# Recognition of a phage major tail protein by a helical minibinder

The target is the TP901-1 family phage major tail protein from Listeriaceae, possibly shown here as a single domain.

Target sequence: MPTQTGFVVNAKTEYEIAELVESIESAEWLPLAGGIQEIKPSSEEEVDETAYYDGGGSKTKDVTGVSESYDVSGHRKYGDKAQDLIAGMFRKTGDNRKLYFKVKQVDGVTAQGIATASEIIPFGGAAETKGEFSVKISFDETPEEVAAP

Starting binder sequence: SNHNKGKTEQELEDERIYKRLFDRFADVVPDFYVKYIEKFTEKDNDDLNDLLELIQKKGSKPENFDKYSKLIDKMEKAKSPKEFLKLMRDFVNQ

The two are predicted to dock like this:
Amino acid sequence: MPTQTGFVVNAKTEYEIAELVESIESAEWLPLAGGIQEIKPSSEEEVDETAYYDGGGSKTKDVTGVSESYDVSGHRKYGDKAQDLIAGMFRKTGDNRKLYFKVKQVDGVTAQGIATASEIIPFGGAAETKGEFSVKISFDETPEEVAAP
Amino acid sequence: SNHNKGKTEQELEDERIYKRLFDRFADVVPDFYVKYIEKFTEKDNDDLNDLLELIQKKGSKPENFDKYSKLIDKMEKAKSPKEFLKLMRDFVNQ
Repeated sequence: MPTQTGFVVNAKTEYEIAELVESIESAEWLPLAGGIQEIKPSSEEEVDETAYYDGGGSKTKDVTGVSESYDVSGHRKYGDKAQDLIAGMFRKTGDNRKLYFKVKQVDGVTAQGIATASEIIPFGGAAETKGEFSVKISFDETPEEVAAP
Repeated sequence: SNHNKGKTEQELEDERIYKRLFDRFADVVPDFYVKYIEKFTEKDNDDLNDLLELIQKKGSKPENFDKYSKLIDKMEKAKSPKEFLKLMRDFVNQ
């Protein structure tokens, strides 16, 4: 796929979530946009070091996993379906924190899969501002890459 | 007083009081909303969002701290969105 060239004004990565259902193809996708000010991606690497007893004490260093997370922040907007879905998870644990998550790049390439909502703040923040909303959404496994339609 | 520097002892105390009030408010509102989410209409959601902004503005003023504390007490006990929103409207309008 050719890389995007030149400057693309106003193009943005798009984010959606959905309740888990029988299959991701049946998901009812909800835009994660209303009230949201910022979504920051991050990744963490898992690294193994292995020492071998081969008389010389050799070592190897391998990246064995990469976890992909998104820090979502903004102001709480009651009635926004994506925010309400996440806020409803606030007191839940385990599988009840799972959702489908979709990230659509500016070039249309989409990553999607099962993710976990953690670090939920359904309403909070500084006293003189609108109530904050935040959550961390982490793909449970490497997301499926789906080509643009 | 000198606007370039510090706050008076009263201003610092007022900030501490307001922070405690807002922390209680920020606990009550999300808990109530999740508990009664199926009974909030689209108009109720719009009203809630508007009233939250007005309450924060009014409740940050020291002359309203007692009324704001009483509002939060009543909101903790509300049993319906209609009651919850009425309490907020009454606070904003007095």

The structures described here are computed models, and every verdict on binding is a prediction drawn from them and their interface scores, not a laboratory measurement.

## Step 1: M75L

This substitution exchanged one hydrophobic side chain for another on the binder's third helix, and the modelled interaction got stronger. M75L was carried forward. Neither M75 nor L75 had a lasting contact with the target, so the gain did not come from a new touch at this position. The one recorded change elsewhere was a loss: binder F22, on helix 1, no longer rested on target A127. The contacts therefore do not explain the improvement.

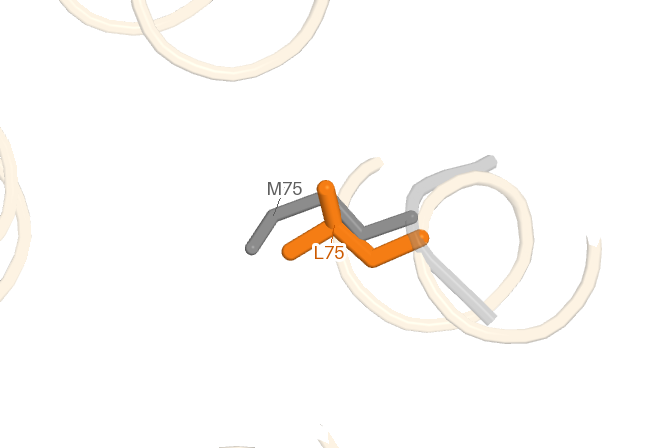
Close-up of M75L, with the old side chain in gray and the new one in orange; target residues would be blue, but none lies close enough to be drawn. The close-ups each come from a single predicted structure, whose polar contacts are dashed; the text follows the consensus of the predictions, so the two can differ.

## Step 2: A26L

Here a small residue on helix 1 became a larger hydrophobic one. The modelled interaction got weaker, and the incumbent kept A26. In the incumbent, A26 lay against target F123. L26 kept that contact and added target G124, while binder V29 also gained F123. Against these gains, binder F22 lost its contact with G124. One plausible reading is that the bulkier leucine claimed space that F22 had been using, so extra contact at one position did not amount to a better interface.

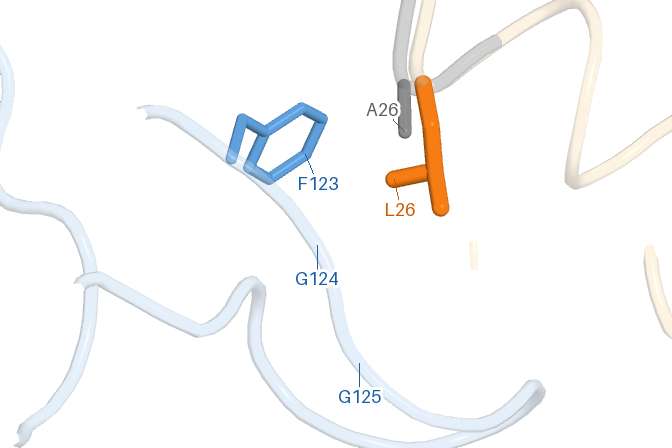
Close-up of A26L beside target residues F123, G124 and G125.

## Step 3: V29T

Also on helix 1, V29T replaced a hydrophobic side chain with one of similar size that carries a hydroxyl group. The modelled interaction got weaker, so V29 stayed. V29 had rested on the target's Y78, an aromatic residue that many binder side chains share. T29 only grazed it. The likely cause is polarity: threonine offers less hydrophobic surface to set against the tyrosine ring.

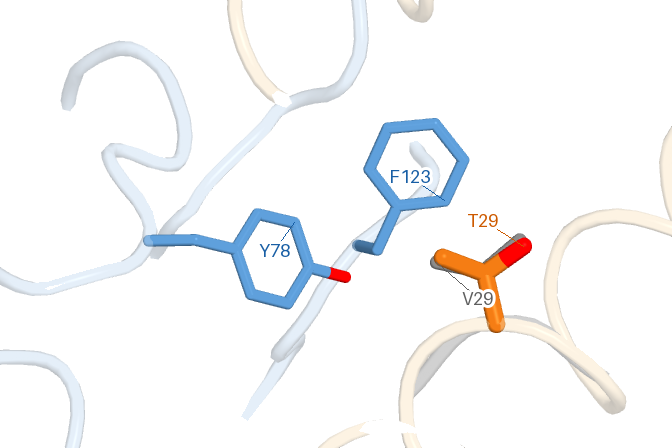
Close-up of V29T beside target residues Y78 and F123.

## Step 4: Y18I, L48Y and N49T

Three substitutions were made together, one on helix 1 and two neighbors on helix 2. The modelled interaction got much weaker, and none was kept. In the incumbent, Y18 lay against target A127, L48 against target Y78, and N49 against K77 and Y78, with a hydrogen bond from N49 to the backbone of Y78. The changed binder had no reliably modelled placement on the target, so its new contacts cannot be read. T49 is shorter than asparagine and lacks its amide, which may have cost the hydrogen bond, but the three effects cannot be separated.

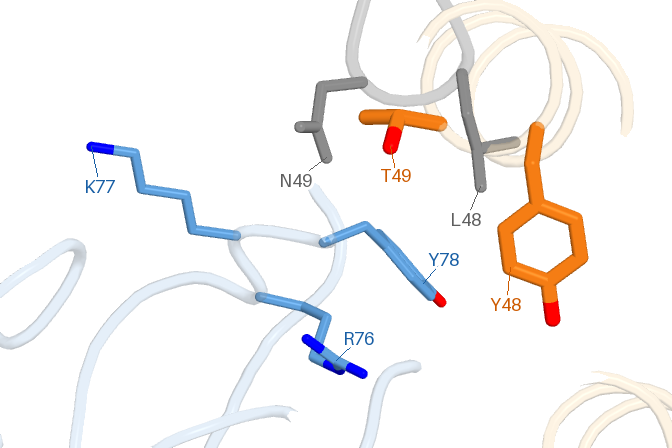
Close-up of L48Y and N49T beside target residues R76, K77 and Y78.

## Step 5: F22L, E53M and Q56K

This step changed one residue on helix 1 and two on helix 2. Again the modelled interaction got much weaker, leaving the incumbent in place. F22 had touched F123, G124 and G125 of the target, whereas L22 reached only A126. E53 and its replacement M53 both lay against target K130, although methionine gave up the negative charge facing that lysine. Q56 had hydrogen-bonded to the backbone of T129 and G131 and rested on K130; K56 bonded instead to the backbone of A126 and T129. The loss of the aromatic ring at position 22 may have contributed, but this trio does not isolate it.

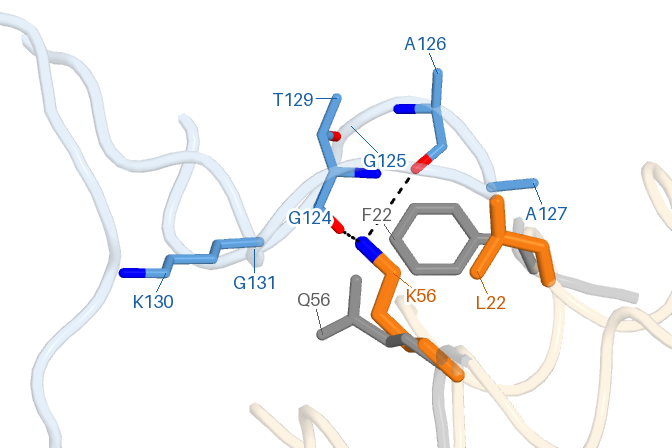
Close-up of F22L and Q56K beside the target loop residues G124 to A127 and T129 to G131.

## Step 6: P30H

On helix 1, a proline gave way to histidine. The modelled interaction got stronger, and H30 entered the incumbent. P30 had rested on P122 and F123 of the target. H30 kept P122, let go of F123, and reached A87 and F90. The aromatic histidine ring probably suits this largely nonpolar patch, where it can lie near the ring of F90.

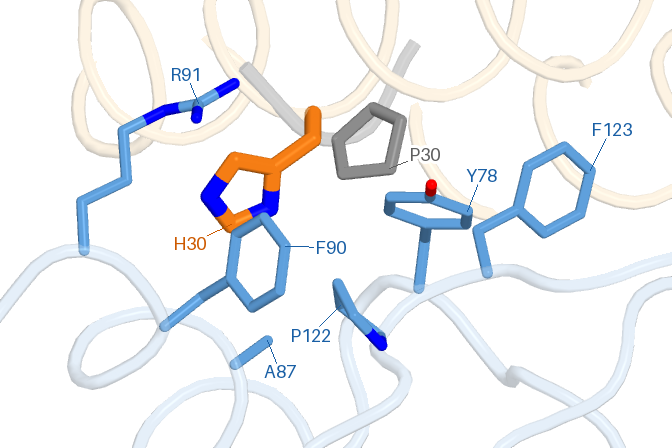
Close-up of P30H beside target residues Y78, A87, F90, R91, P122 and F123.

## Step 7: E15A

This substitution removed a negative charge from helix 1. The modelled interaction was essentially unchanged, and E15 was retained. Neither glutamate nor alanine had a lasting contact with the target, which fits the flat result: a side chain away from the interface has little direct influence on it.

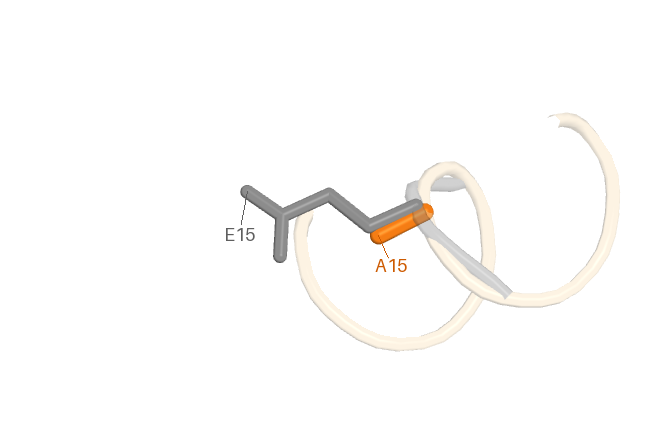
Close-up of E15A, a position with no target residue close enough to be drawn.

## Step 8: K19Q, D27P and N45P

Two helix 1 residues and one at the beginning of helix 2 were changed together. The modelled interaction got stronger, and all three substitutions were carried forward.

K19 had made no lasting contact. Q19 hydrogen-bonded to the backbone of target G125 and A127 and lay against A126 and A127. D27 had formed a salt bridge with target R91; P27 gave that up and rested on F123. At position 45, asparagine and proline touched the same pair, Y78 and G79. Nearby, Y18 gained a hydrogen bond to the backbone of A127, and F22 shifted from F123 toward A126 and A127. Binder residues F25 and L52 lost F123.

Glutamine's polar, uncharged side chain seems well matched to the exposed backbone of this loop, but the gain belongs to the set, not to any one member.

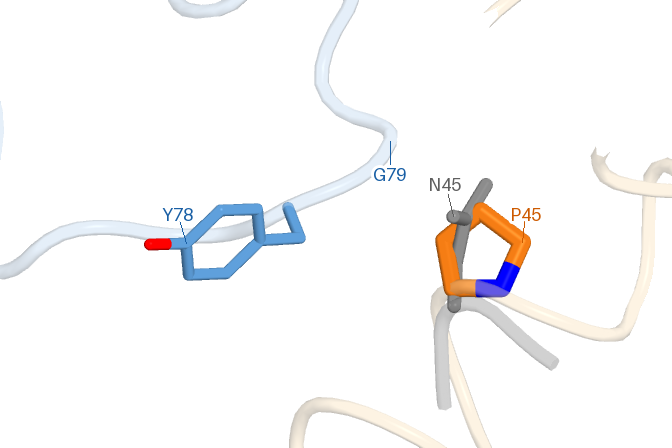
Close-up of N45P beside target residues Y78 and G79.

## Step 9: F22I

Tested alone, this substitution replaced an aromatic residue on helix 1 with a smaller, branched hydrophobic one. The modelled interaction got weaker, so F22 remained. The phenylalanine had lain against G124, A126 and A127 of the target, while I22 merely brushed G125. The loss spread to Q19, which dropped both of its backbone hydrogen bonds, to G125 and A127, and its contact with A126. The larger, flat ring probably covers this small-residue loop better than isoleucine can.

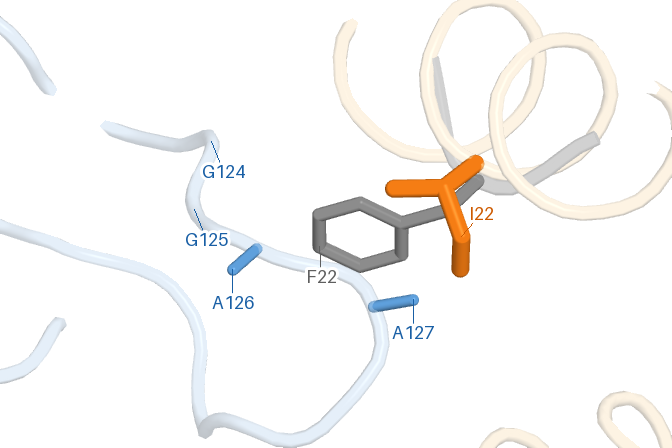
Close-up of F22I beside target residues G124, G125, A126 and A127.

## Step 10: Q19K, P27A and S60K

The set returned position 19 to lysine, put alanine at position 27, and introduced a lysine at position 60 on helix 2. The modelled interaction got weaker, and the incumbent was unchanged. K19 just skimmed G125, without Q19's hydrogen bonds to the target backbone. A27 lost P27's contact with F123 and grazed R91 instead, while K60 made only slight contact with A127. Y18 lost its hydrogen bond to the backbone of A127, and F22 lost A126. Shrinking residue 27 and removing Q19 both reduced contact, but their separate costs are unknown.

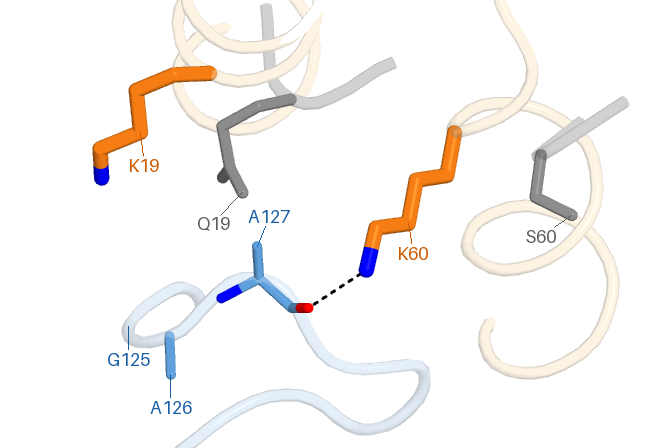
Close-up of Q19K and S60K beside target residues G125, A126 and A127.

## Step 11: F22W, P27F and P45S

Two positions on helix 1 received large aromatic residues, and the proline at position 45 became serine. The modelled interaction held level, so the incumbent stayed as it was. W22 touched G124, A127 and G131 and hydrogen-bonded to the backbone of G125, though it lost A126. F27 kept F123 and added R91. S45, by contrast, hardly touched Y78 and G79, which P45 had covered. Added aromatic contact may have offset the smaller, more polar residue at 45, but the net result cannot be divided among the three.

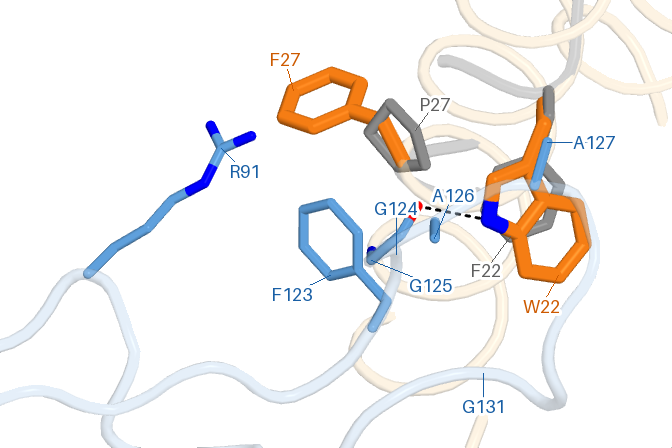
Close-up of F22W and P27F beside target residues R91, F123 to A127 and G131.

## Step 12: N49L

On helix 2, a polar amide was replaced by a hydrophobic side chain of similar size. The modelled interaction got much weaker, and N49 was kept. Both residues lay against target Y78, but only N49 hydrogen-bonded to that residue's backbone. Two more hydrogen bonds to the target backbone vanished elsewhere: Y18 to A127, and Q56 to T129. Leucine cannot make a side-chain hydrogen bond, which is the likeliest source of the loss, since the contact with Y78 itself survived.

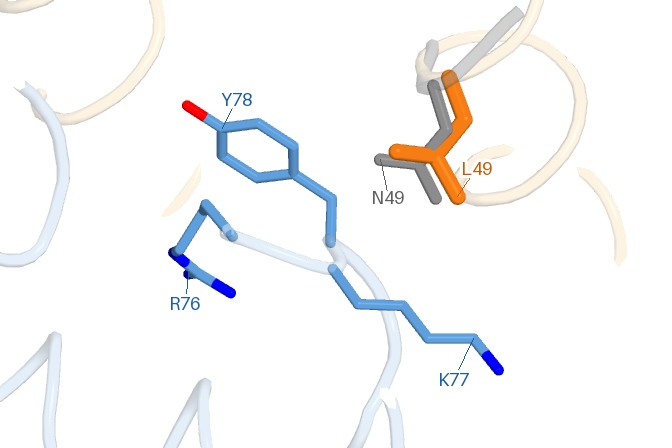
Close-up of N49L beside target residues R76, K77 and Y78.

## Step 13: L48F

Next to N49, a leucine became the bulkier, aromatic phenylalanine. The modelled interaction got much weaker, and L48 stayed. Leucine and phenylalanine both rested on target Y78, so the local contact alone does not account for the drop. Around them, the interface rearranged: F22 and V29 gained F123, while P27 and H30 lost it and F22 also lost A126. The extra bulk may have displaced neighboring parts of the binder.

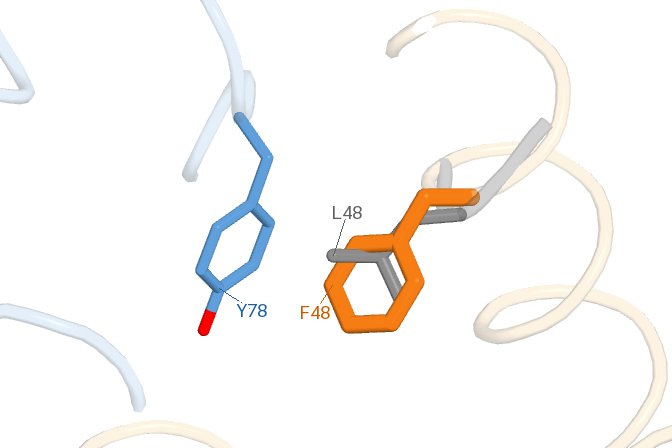
Close-up of L48F beside target residue Y78.

## Step 14: N4S, Q19E and H30D

One substitution fell in the binder's leading loop and two on helix 1, both of the latter introducing acidic residues. The modelled interaction got much weaker, and none was adopted. N4 had no lasting target contact. Q19 had its two backbone hydrogen bonds, to G125 and A127, and H30 lay against A87, F90, P122 and F123. With no dependable placement for the changed binder, its contacts cannot be compared. A negative charge in place of the histidine ring seems a poor match for that mostly nonpolar patch, though the separate effects remain unknown.

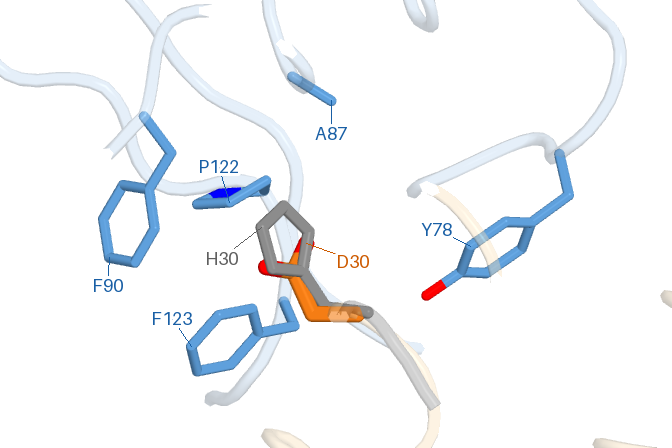
Close-up of H30D, laid onto the earlier design's pose, beside target residues Y78, A87, F90, P122 and F123.

## Step 15: D31E

This substitution lengthened an acidic side chain on helix 1 without changing its charge. The modelled interaction was about the same, and D31 was retained. Both D31 and E31 formed a salt bridge with target R91. Preserving the negative charge opposite the arginine probably explains the tolerance.

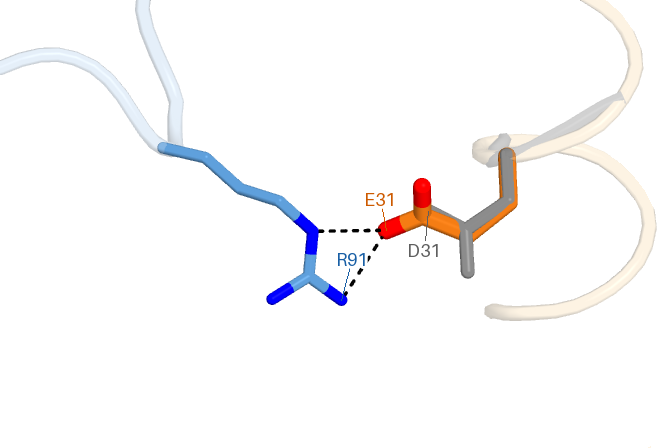
Close-up of D31E beside target residue R91.

## The final design

The best design was the incumbent set in step 8. It carries M75L, P30H, K19Q, D27P and N45P, and its modelled interaction is much stronger than that of the starting design.

Final binder sequence: SNHNKGKTEQELEDERIYQRLFDRFAPVVHDFYVKYIEKFTEKDPDDLNDLLELIQKKGSKPENFDKYSKLIDKLEKAKSPKEFLKLMRDFVNQ

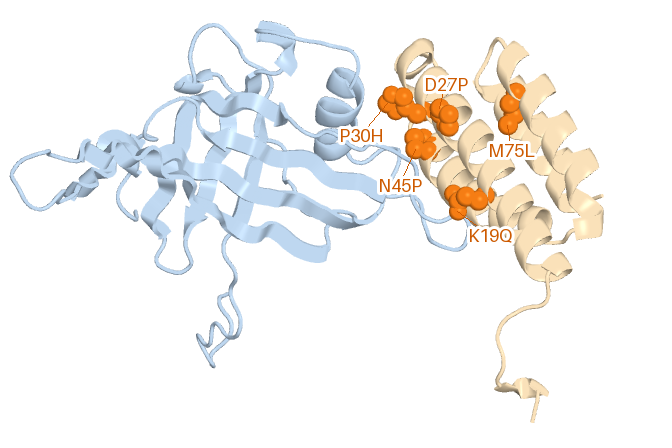
The whole final complex, with the target in pale blue, the binder in pale orange, and the side chains that differ from the start as orange spheres.

## What this target wants from a binder

The predictions favor a binder that sets two helices against the target's Y78 and its loop from P122 to G131. On helix 1, position 22 calls for a broad aromatic side chain: isoleucine alone weakened the modelled interaction, while tryptophan appeared in a set that held level. Position 26 favors small alanine over leucine, and position 29 favors hydrophobic valine over threonine.

Histidine is the best residue tried at position 30, where it meets A87, F90, P122 and F123; aspartate there is doubtful, having been tested only in a losing set. Position 31 needs a negative charge for R91, and either acidic residue serves. Glutamine at 19 looks useful for reaching the loop backbone, and contact with F123 looks useful at 27, but both were tested only in combinations. The same caution applies to proline at 45.

On helix 2, N49 deserves protection, because its hydrogen bond to the backbone of Y78 was not replaced by leucine's hydrophobic contact. L48 should not be enlarged to phenylalanine, even though phenylalanine still reaches Y78. Y33, which contacts Y78 and D84 and hydrogen-bonds to D84 and the backbone of G79, was never varied, so its importance is inferred from contacts alone.

The broader lesson is to match each side chain to its surroundings: rings for the nonpolar patches, amides for exposed backbone, and acid for R91. More bulk or more contacts did not reliably improve the prediction, and M75L shows that a helpful change can lie where the contacts offer no explanation.